# Reading mutations in an antibody against a COX assembly protein

The target, a COX assembly mitochondrial protein from Saccharomycetales: MAENNESRGKRLPMWVLGPKDDGEARKNLKDYAYSKCHEYVDAMATCSKAHGLAVFPACNEQRSKMVECLLFYQLDTKYLDHERDKVVQKKIQLALDKNKE

The starting antibody Fv: VH: QVQLVQSGAEVKKPGSSVKVSCKASGGNTKKQVFSWVRQAPGQGLEWMGGIILIARLSNYAQKFQGRVTITADESSAYMELSSLRSEDTAVYYCATYDIRSRSSTLDYWGQGTLVTVSS VL: DIQMTQSPSTLSASVGDRVTITCRASQNISSYLAWYQQKPGKAPNLLIYKDLPSSTGVPSRFSGSGSGTEFTLTISSLQPDDLATYYCQQVYGRRTFGQGTKVEVK

A model of the two together, with the target as the first chain:
Amino acid sequence: MAENNESRGKRLPMWVLGPKDDGEARKNLKDYAYSKCHEYVDAMATCSKAHGLAVFPACNEQRSKMVECLLFYQLDTKYLDHERDKVVQKKIQLALDKNKE
Amino acid sequence: QVQLVQSGAEVKKPGSSVKVSCKASGGNTKKQVFSWVRQAPGQGLEWMGGIILIARLSNYAQKFQGRVTITADESSAYMELSSLRSEDTAVYYCATYDIRSRSSTLDYWGQGTLVTVSS
Amino acid sequence: DIQMTQSPSTLSASVGDRVTITCRASQNISSYLAWYQQKPGKAPNLLIYKDLPSSTGVPSRFSGSGSGTEFTLTISSLQPDDLATYYCQQVYGRRTFGQGTKVEVK
Repeated sequence: MAENNESRGKRLPMWVLGPKDDGEARKNLKDYAYSKCHEYVDAMATCSKAHGLAVFPACNEQRSKMVECLLFYQLDTKYLDHERDKVVQKKIQLALDKNKE
Repeated sequence: QVQLVQSGAEVKKPGSSVKVSCKASGGNTKKQVFSWVRQAPGQGLEWMGGIILIARLSNYAQKFQGRVTITADESSAYMELSSLRSEDTAVYYCATYDIRSRSSTLDYWGQGTLVTVSS
Repeated sequence: DIQMTQSPSTLSASVGDRVTITCRASQNISSYLAWYQQKPGKAPNLLIYKDLPSSTGVPSRFSGSGSGTEFTLTISSLQPDDLATYYCQQVYGRRTFGQGTKVEVK
């Protein structure tokens, strides 16, 4: 999916977002980040399974790489704004559907 | 091509409420996104809130949350400001853009409505 | 809400001068910025969105630039008709305006 291509320069009105909507966008971004970082997440999980109670410090490198990847997506406003746009679109469509009855 | 006509000037006492109307005509009025912007004498512009007309979906600037209510009918938007104070004396503008616009800027402006709050 | 800070507050220049007005955002707003011109006794008019004039009626001497947190409106050669107050506005979130820049001719 070419997701930085959301309607080419059109910006939906972000001011309709409330705190719950912004929380939904941030939750969706977390899910996206885990998807994009799955190799590092899997590497950490494999290392944790192999070392059990000794997971730290034995898996500190795997943990560091996973955290850096996850933060890259969660701190970049481009990705958050994309998820915000999806929530805005959903909110507008629901309001239009209710208004049309 | 959209034209915005606002209701007339009002004089109000502190503690009361005021409701200003803004009627859109010419073009596709249902597709307009309305904003309310005020300007106190000799001061700058202040965005109060907006409404997506067709969806009746509104939100407000943090400063006005709890005191402002913005509503709409098929071609008009309304702004109600409660618990008026003397510092609410200002010209109140409505301004719109078409929801299909690429810019979401304030493209069309009403003539302004002077609201004076005095004891 | 996002704070917009304009400088200078007042600017005095001669006809023909190059004029620069700056606007700073308290957080990254990408390129979602508009400039408005307001003449005395009149409603504001949209002048520039991002780096593009809003309509064919905007004189070519007006230009906008910037992204992120710092933005500039430039008038390449000031004309008498440009005497006005100029406002920036972020359109990233809940709209906020800068406090305005009044441009006067010496």

The site spans a basic loop from Glu6 to Pro13, helical Met14 to Val16, and helical residues between Thr77 and Asn99. Antibody residues are marked HC (heavy chain) or LC (light chain) and numbered sequentially along each chain; unmarked residues are the target's. All structures and binding effects here are computed predictions, not experimental findings. Each mutant is built on and compared with the incumbent, the best design so far.

## HC R102E + LC Y32R

Problem: Can you tell whether this pair damages the interface?

Solution: No, it is predicted to benefit binding, and becomes the incumbent. In CDR-H3, HC Arg102 skirts Arg8, Gly9 and Lys10, whereas glutamate brushes Arg11. In CDR-L1, position 32 trades packing on Arg11 for a like charge nearby, and HC Ile99 loses its backbone hydrogen bond to Lys10. An acid may suit this basic loop, but the contacts do not clearly explain the gain.

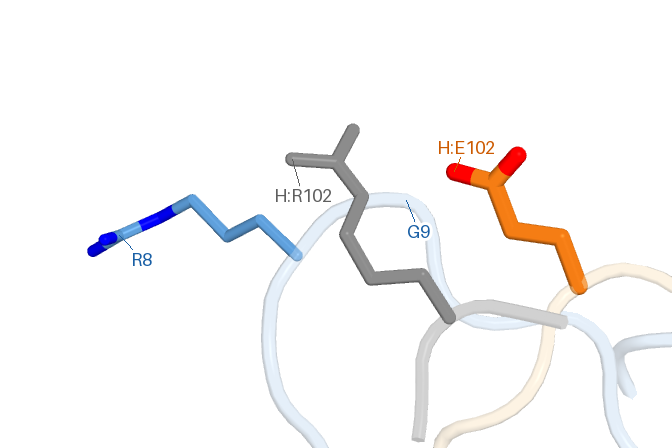
HC R102E near Arg8 and Gly9, with the old side chain gray, the new one orange and target residues blue. Here and below, any dashes link polar atoms that lie close in one sampled model; the text counts only contacts that most of the models share.

## HC I52W + HC L57Q

Problem: True or false: these mutations make a weaker binder.

Solution: True, predicted binding is far weaker. In CDR-H2, HC Ile52 nestles against Pro13, Trp15 and Ile92, and HC Leu57 against Val16, Lys91 and Ile92. The mutant cannot be placed reliably, but bulky tryptophan or polar glutamine may disrupt this hydrophobic patch.

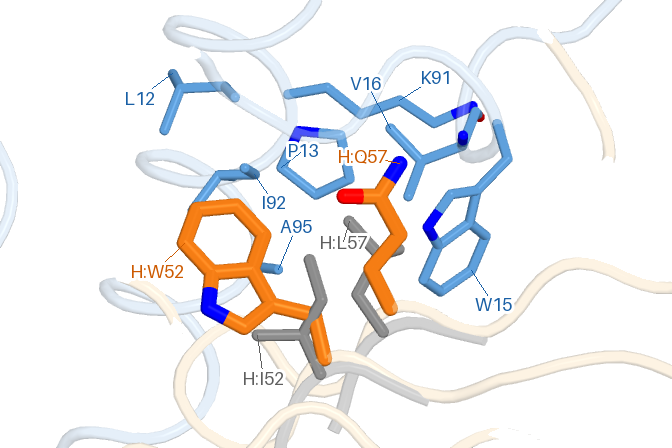
HC I52W + HC L57Q overlaid on the earlier pose, near Pro13, Trp15, Val16 and Ile92.

## LC Y92R

Problem: Does this mutant hold the target as well as before?

Solution: No, its predicted hold is far poorer. LC Tyr92, in CDR-L3, rests on Asp81 and hydrogen-bonds to it and Arg84. Arginine's placement is uncertain; losing the ring and bringing positive charge toward Arg84 could both hurt.

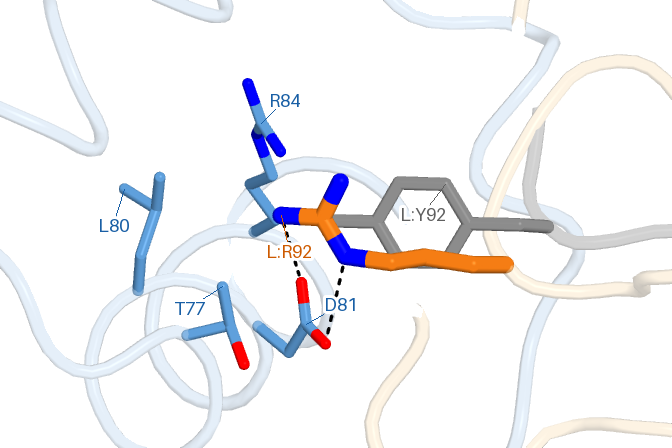
LC Y92R with Thr77, Leu80, Asp81 and Arg84.

## HC I51F + LC Y92L

Problem: Would this pair strengthen the grip?

Solution: No, the modelled grip weakens. HC Ile51, in CDR-H2, only grazes Trp15, while leucine cannot supply the side-chain hydrogen bonding of LC Tyr92. That loss is a plausible cause, though no dependable pose emerges and the phenylalanine may contribute.

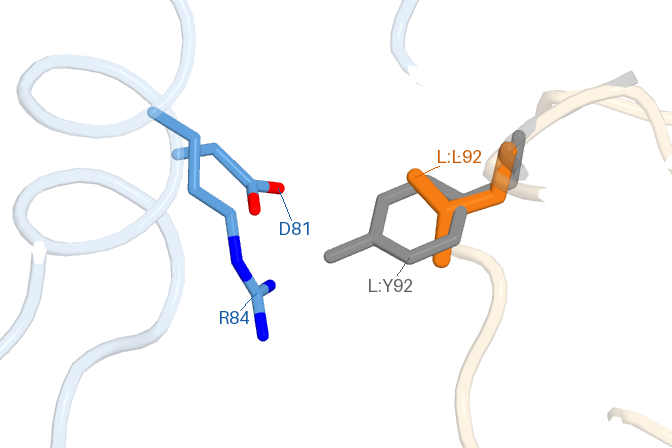
LC Y92L overlaid on the earlier pose, beside Asp81 and Arg84.

## HC L57Y + HC R100N

Problem: Determine whether binding rises with this pair.

Solution: No, predicted binding falls. HC Leu57 sits against Val16, Lys91 and Ile92, whereas HC Arg100, in CDR-H3, merely brushes Lys10. Tyrosine may crowd the leucine's niche, but the mutant's geometry is unresolved.

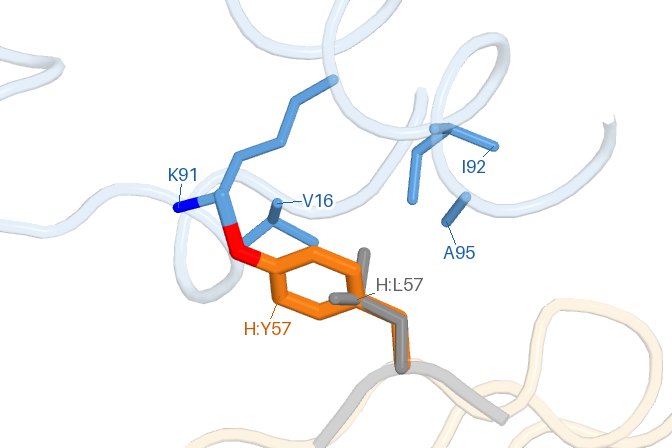
HC L57Y with Val16, Lys91, Ile92 and Ala95.

## HC Y97G + LC Y92F

Problem: Can you say whether these mutations harm the interface?

Solution: Yes, binding is expected to suffer. Glycine removes a CDR-H3 ring lying lightly against Pro13 and Trp15, and may loosen that loop. Phenylalanine keeps the LC Tyr92 ring but lacks its hydrogen-bonding hydroxyl. The pose is uncertain, and either loss could be responsible.

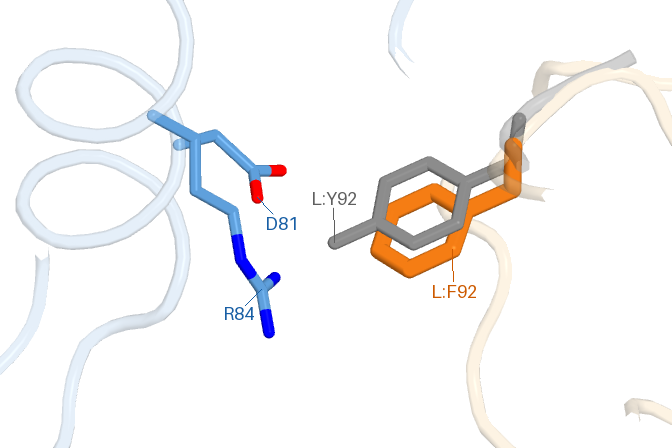
LC Y92F overlaid on the earlier pose, beside Asp81 and Arg84.

## LC R95Y

Problem: True or false: this mutation weakens binding.

Solution: False, predicted binding strengthens, giving a new incumbent. Both residues at this CDR-L3 position lean on Trp15, but a neutral aromatic ring probably suits the indole better here. Packing also appears between HC Val33 and Pro13, HC Leu57 and Ala95, and HC Ile99 and Leu12, although LC Tyr92 loses its hydrogen bond to Arg84.

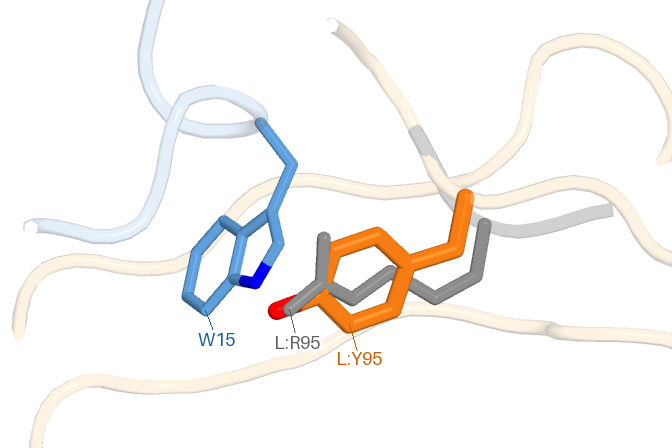
LC R95Y beside Trp15.

## HC I52L + HC A55Y

Problem: Does this mutant keep as good a hold on the target?

Solution: No, it is predicted to hold far less well. HC Ile52 fits against Pro13, Trp15 and Ile92; HC Ala55 touches Leu96 and hydrogen-bonds through its backbone to Asn99. No trustworthy pose is found, but CDR-H2 may lie too snugly for different branching or a large ring.

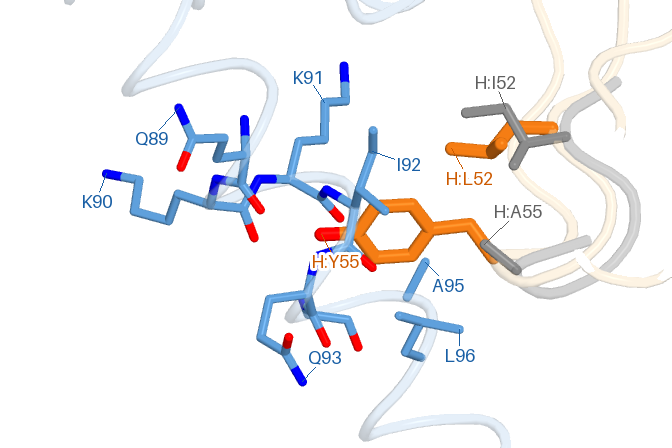
HC I52L + HC A55Y overlaid on the earlier pose, along Gln89 to Leu96.

## HC I51L

Problem: Would this mutation tighten the grip?

Solution: No, predicted binding stays roughly where it was, and the incumbent remains. Both isomers only graze Trp15, which probably explains the tolerance. Losing the packing of HC Val33 on Pro13 and HC Ser104 on Arg11 has little apparent cost.

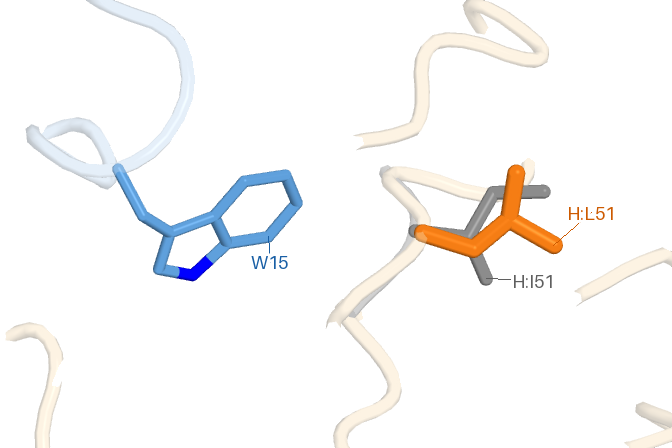
HC I51L near Trp15.

## HC I99L + LC V91Q

Problem: Determine whether this pair increases binding.

Solution: Yes, computed binding rises, and both mutations join the incumbent. HC Ile99 lies against Leu12, while leucine only skims Leu12 and Pro13. In CDR-L3, valine and glutamine alike just brush Met14. These contacts do not explain the gain, and neither mutation can be credited alone.

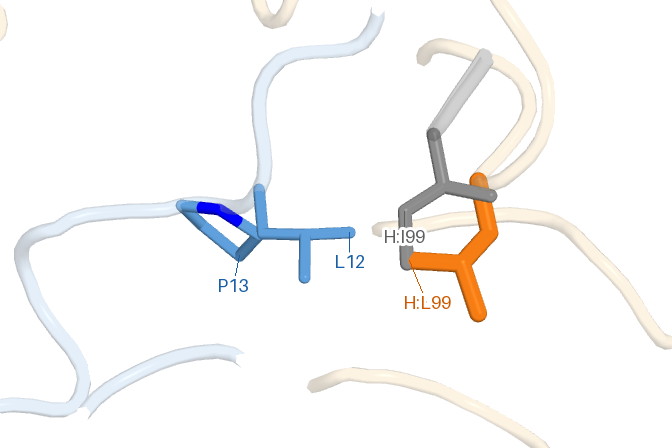
HC I99L with Leu12 and Pro13.

## LC R32Y

Problem: Can you tell whether restoring this tyrosine damages the interface?

Solution: No, binding is predicted to hold about level, so arginine stays. LC Arg32 now packs against Met14 and Asp81 and forms salt bridges with Asp81 and Asp85, but lies near positive Arg11 and Arg84. Tyrosine rests on Arg11 instead, while hydrogen bonds appear between the HC Ser101 and Arg11 backbones and between LC Tyr92 and Asp81. The gains and losses seem to cancel.

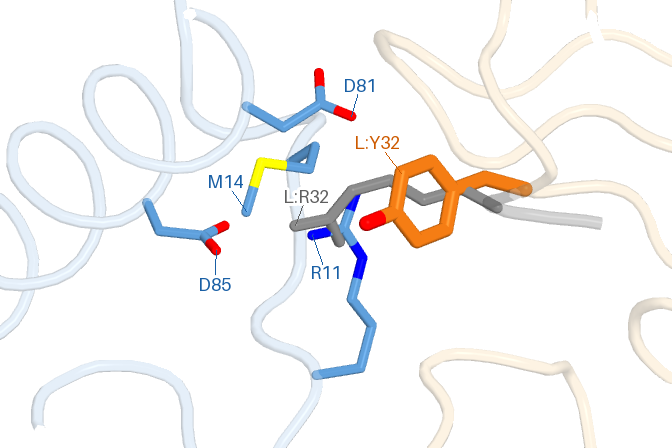
LC R32Y with Arg11, Met14, Asp81 and Asp85.

## HC R100N

Problem: True or false: this mutation alone makes a weaker binder.

Solution: False, it is predicted to bind more strongly and becomes the incumbent. Both side chains make only glancing contact with Lys10, so removing positive charge beside the basic loop is a plausible explanation. This also casts suspicion on HC L57Y in the earlier pair, although the background has changed.

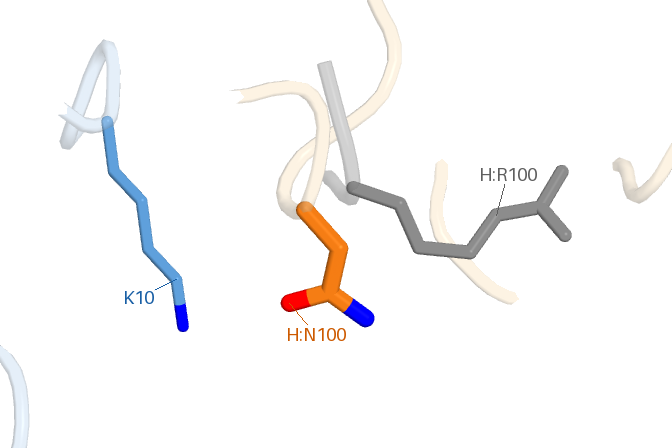
HC R100N near Lys10.

## LC R32Y with HC Asn100 present

Problem: Does the tyrosine mutant hold on as well as this incumbent?

Solution: No, its modelled hold is weaker. Again it exchanges the Asp81 and Asp85 salt bridges for packing on Arg11, and LC Tyr92 gains a hydrogen bond to Asp81. This time, however, HC Tyr97 loses its packing and hydrogen bond with Arg11, and replaces HC Leu99 against Pro13. Those extra losses may tip the balance.

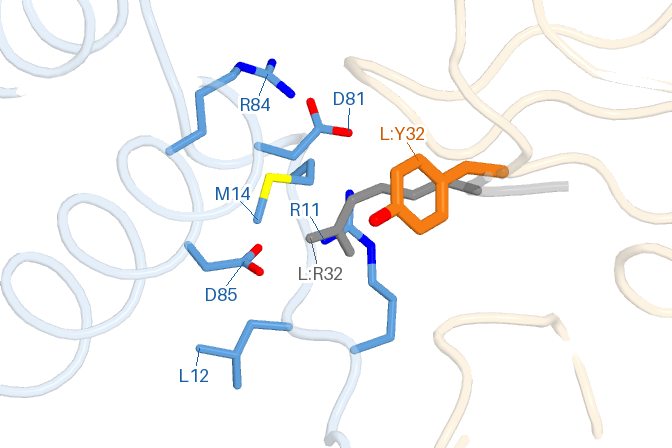
LC R32Y with Arg11, Met14, Asp81, Arg84 and Asp85.

## HC L99R + LC R32S

Problem: Would these mutations strengthen the grip?

Solution: No, the predicted grip loosens. HC Leu99 now packs against Pro13 and Ile92, whereas arginine only skirts Lys10, Arg11 and Leu12. Serine makes no lasting contact, forfeiting the LC Arg32 salt bridges, and LC Asn28 and LC Ser30 stop packing against Thr77 and Asp81, respectively. Both mutations may contribute.

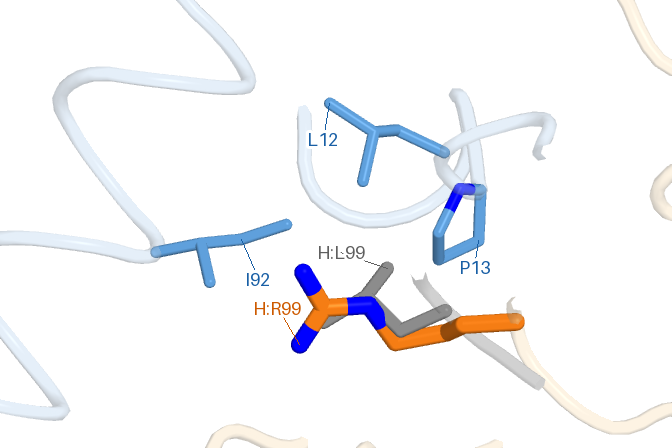
HC L99R with Leu12, Pro13 and Ile92.

## HC R56S + HC S103D

Problem: Determine whether binding rises after these mutations.

Solution: No, predicted binding stays about flat, and neither is kept. HC Arg56 (CDR-H2) grazes Asn99 and HC Ser103 (CDR-H3) grazes Arg8; neither replacement stays in contact. Arg11 loses hydrogen bonds to LC Tyr36 and LC Gln91, perhaps offset by new packing of LC Gln91 on Arg11 and HC Ser104 on Lys10.

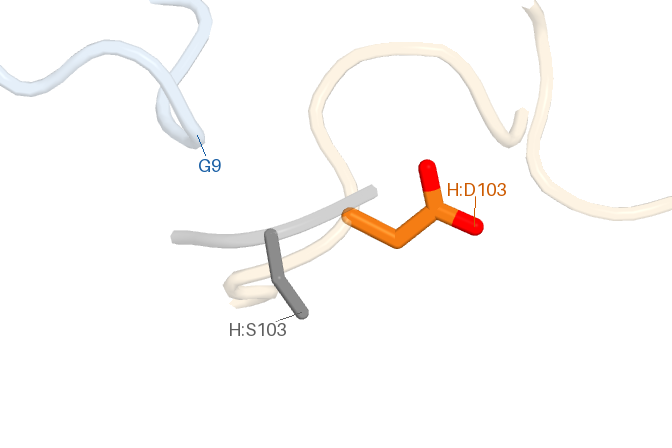
HC S103D near Gly9, with the earlier binder overlaid on the new pose.

## HC D107R

Problem: Can you say whether this charge reversal harms the interface?

Solution: Yes, binding is expected to suffer. HC Asp107, in CDR-H3, forms a salt bridge with Arg11, while arginine finds no steady partner. Arg11 ends up near positive LC Arg32 and LC Lys50, and HC Leu99 loses its packing on Pro13 and Ile92. The acid probably anchors the target loop.

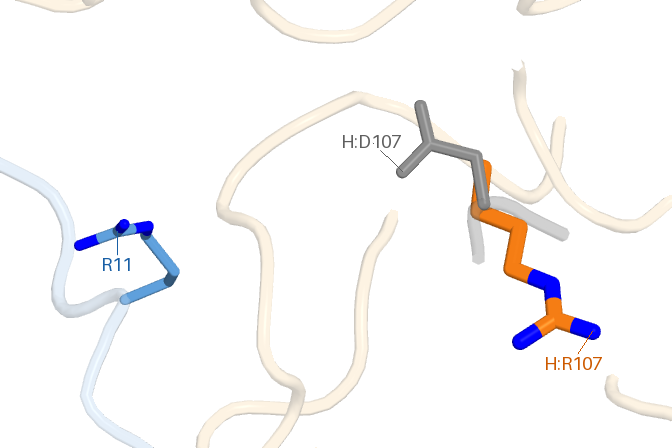
HC D107R beside Arg11.

## What this target wants

The best design carries HC I99L + HC R100N + HC R102E + LC Y32R + LC V91Q + LC R95Y. Its predicted binding is far better than the start's, with moderate confidence in the modelled interface.

Its sequence: VH: QVQLVQSGAEVKKPGSSVKVSCKASGGNTKKQVFSWVRQAPGQGLEWMGGIILIARLSNYAQKFQGRVTITADESSAYMELSSLRSEDTAVYYCATYDLNSESSTLDYWGQGTLVTVSS VL: DIQMTQSPSTLSASVGDRVTITCRASQNISSRLAWYQQKPGKAPNLLIYKDLPSSTGVPSRFSGSGSGTEFTLTISSLQPDDLATYYCQQQYGRYTFGQGTKVEVK

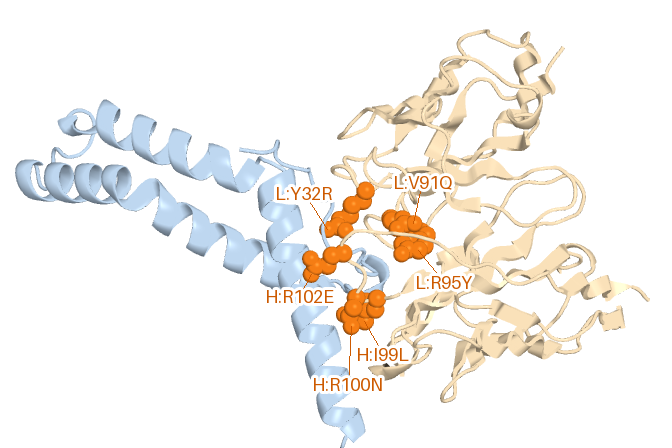
The final complex, with the target pale blue, the binder pale orange and side chains that differ from the start as orange spheres.

Around Pro13, Trp15, Ile92 and Leu96, the predictions favor close hydrophobic packing: aliphatic HC Ile52, HC Leu57 and HC Leu99, small HC Ala55, and aromatic LC Tyr95. Pairs that put large rings into CDR-H2 all fare worse.

At the basic loop, they favor acidic or neutral partners. Arg11 takes a salt bridge from HC Asp107 and hydrogen bonds from HC Tyr97, HC Thr105, LC Tyr36 and LC Gln91. Arginine is best avoided at HC positions 100 and 107, and possibly 99 and 102.

Near Asp81, Arg84 and Asp85, they favor keeping LC Tyr92, since every mutant replacing it does worse, most clearly with arginine. Positive charge is better placed at LC Arg32, which reaches both aspartates, though its advantage depends on the surrounding residues.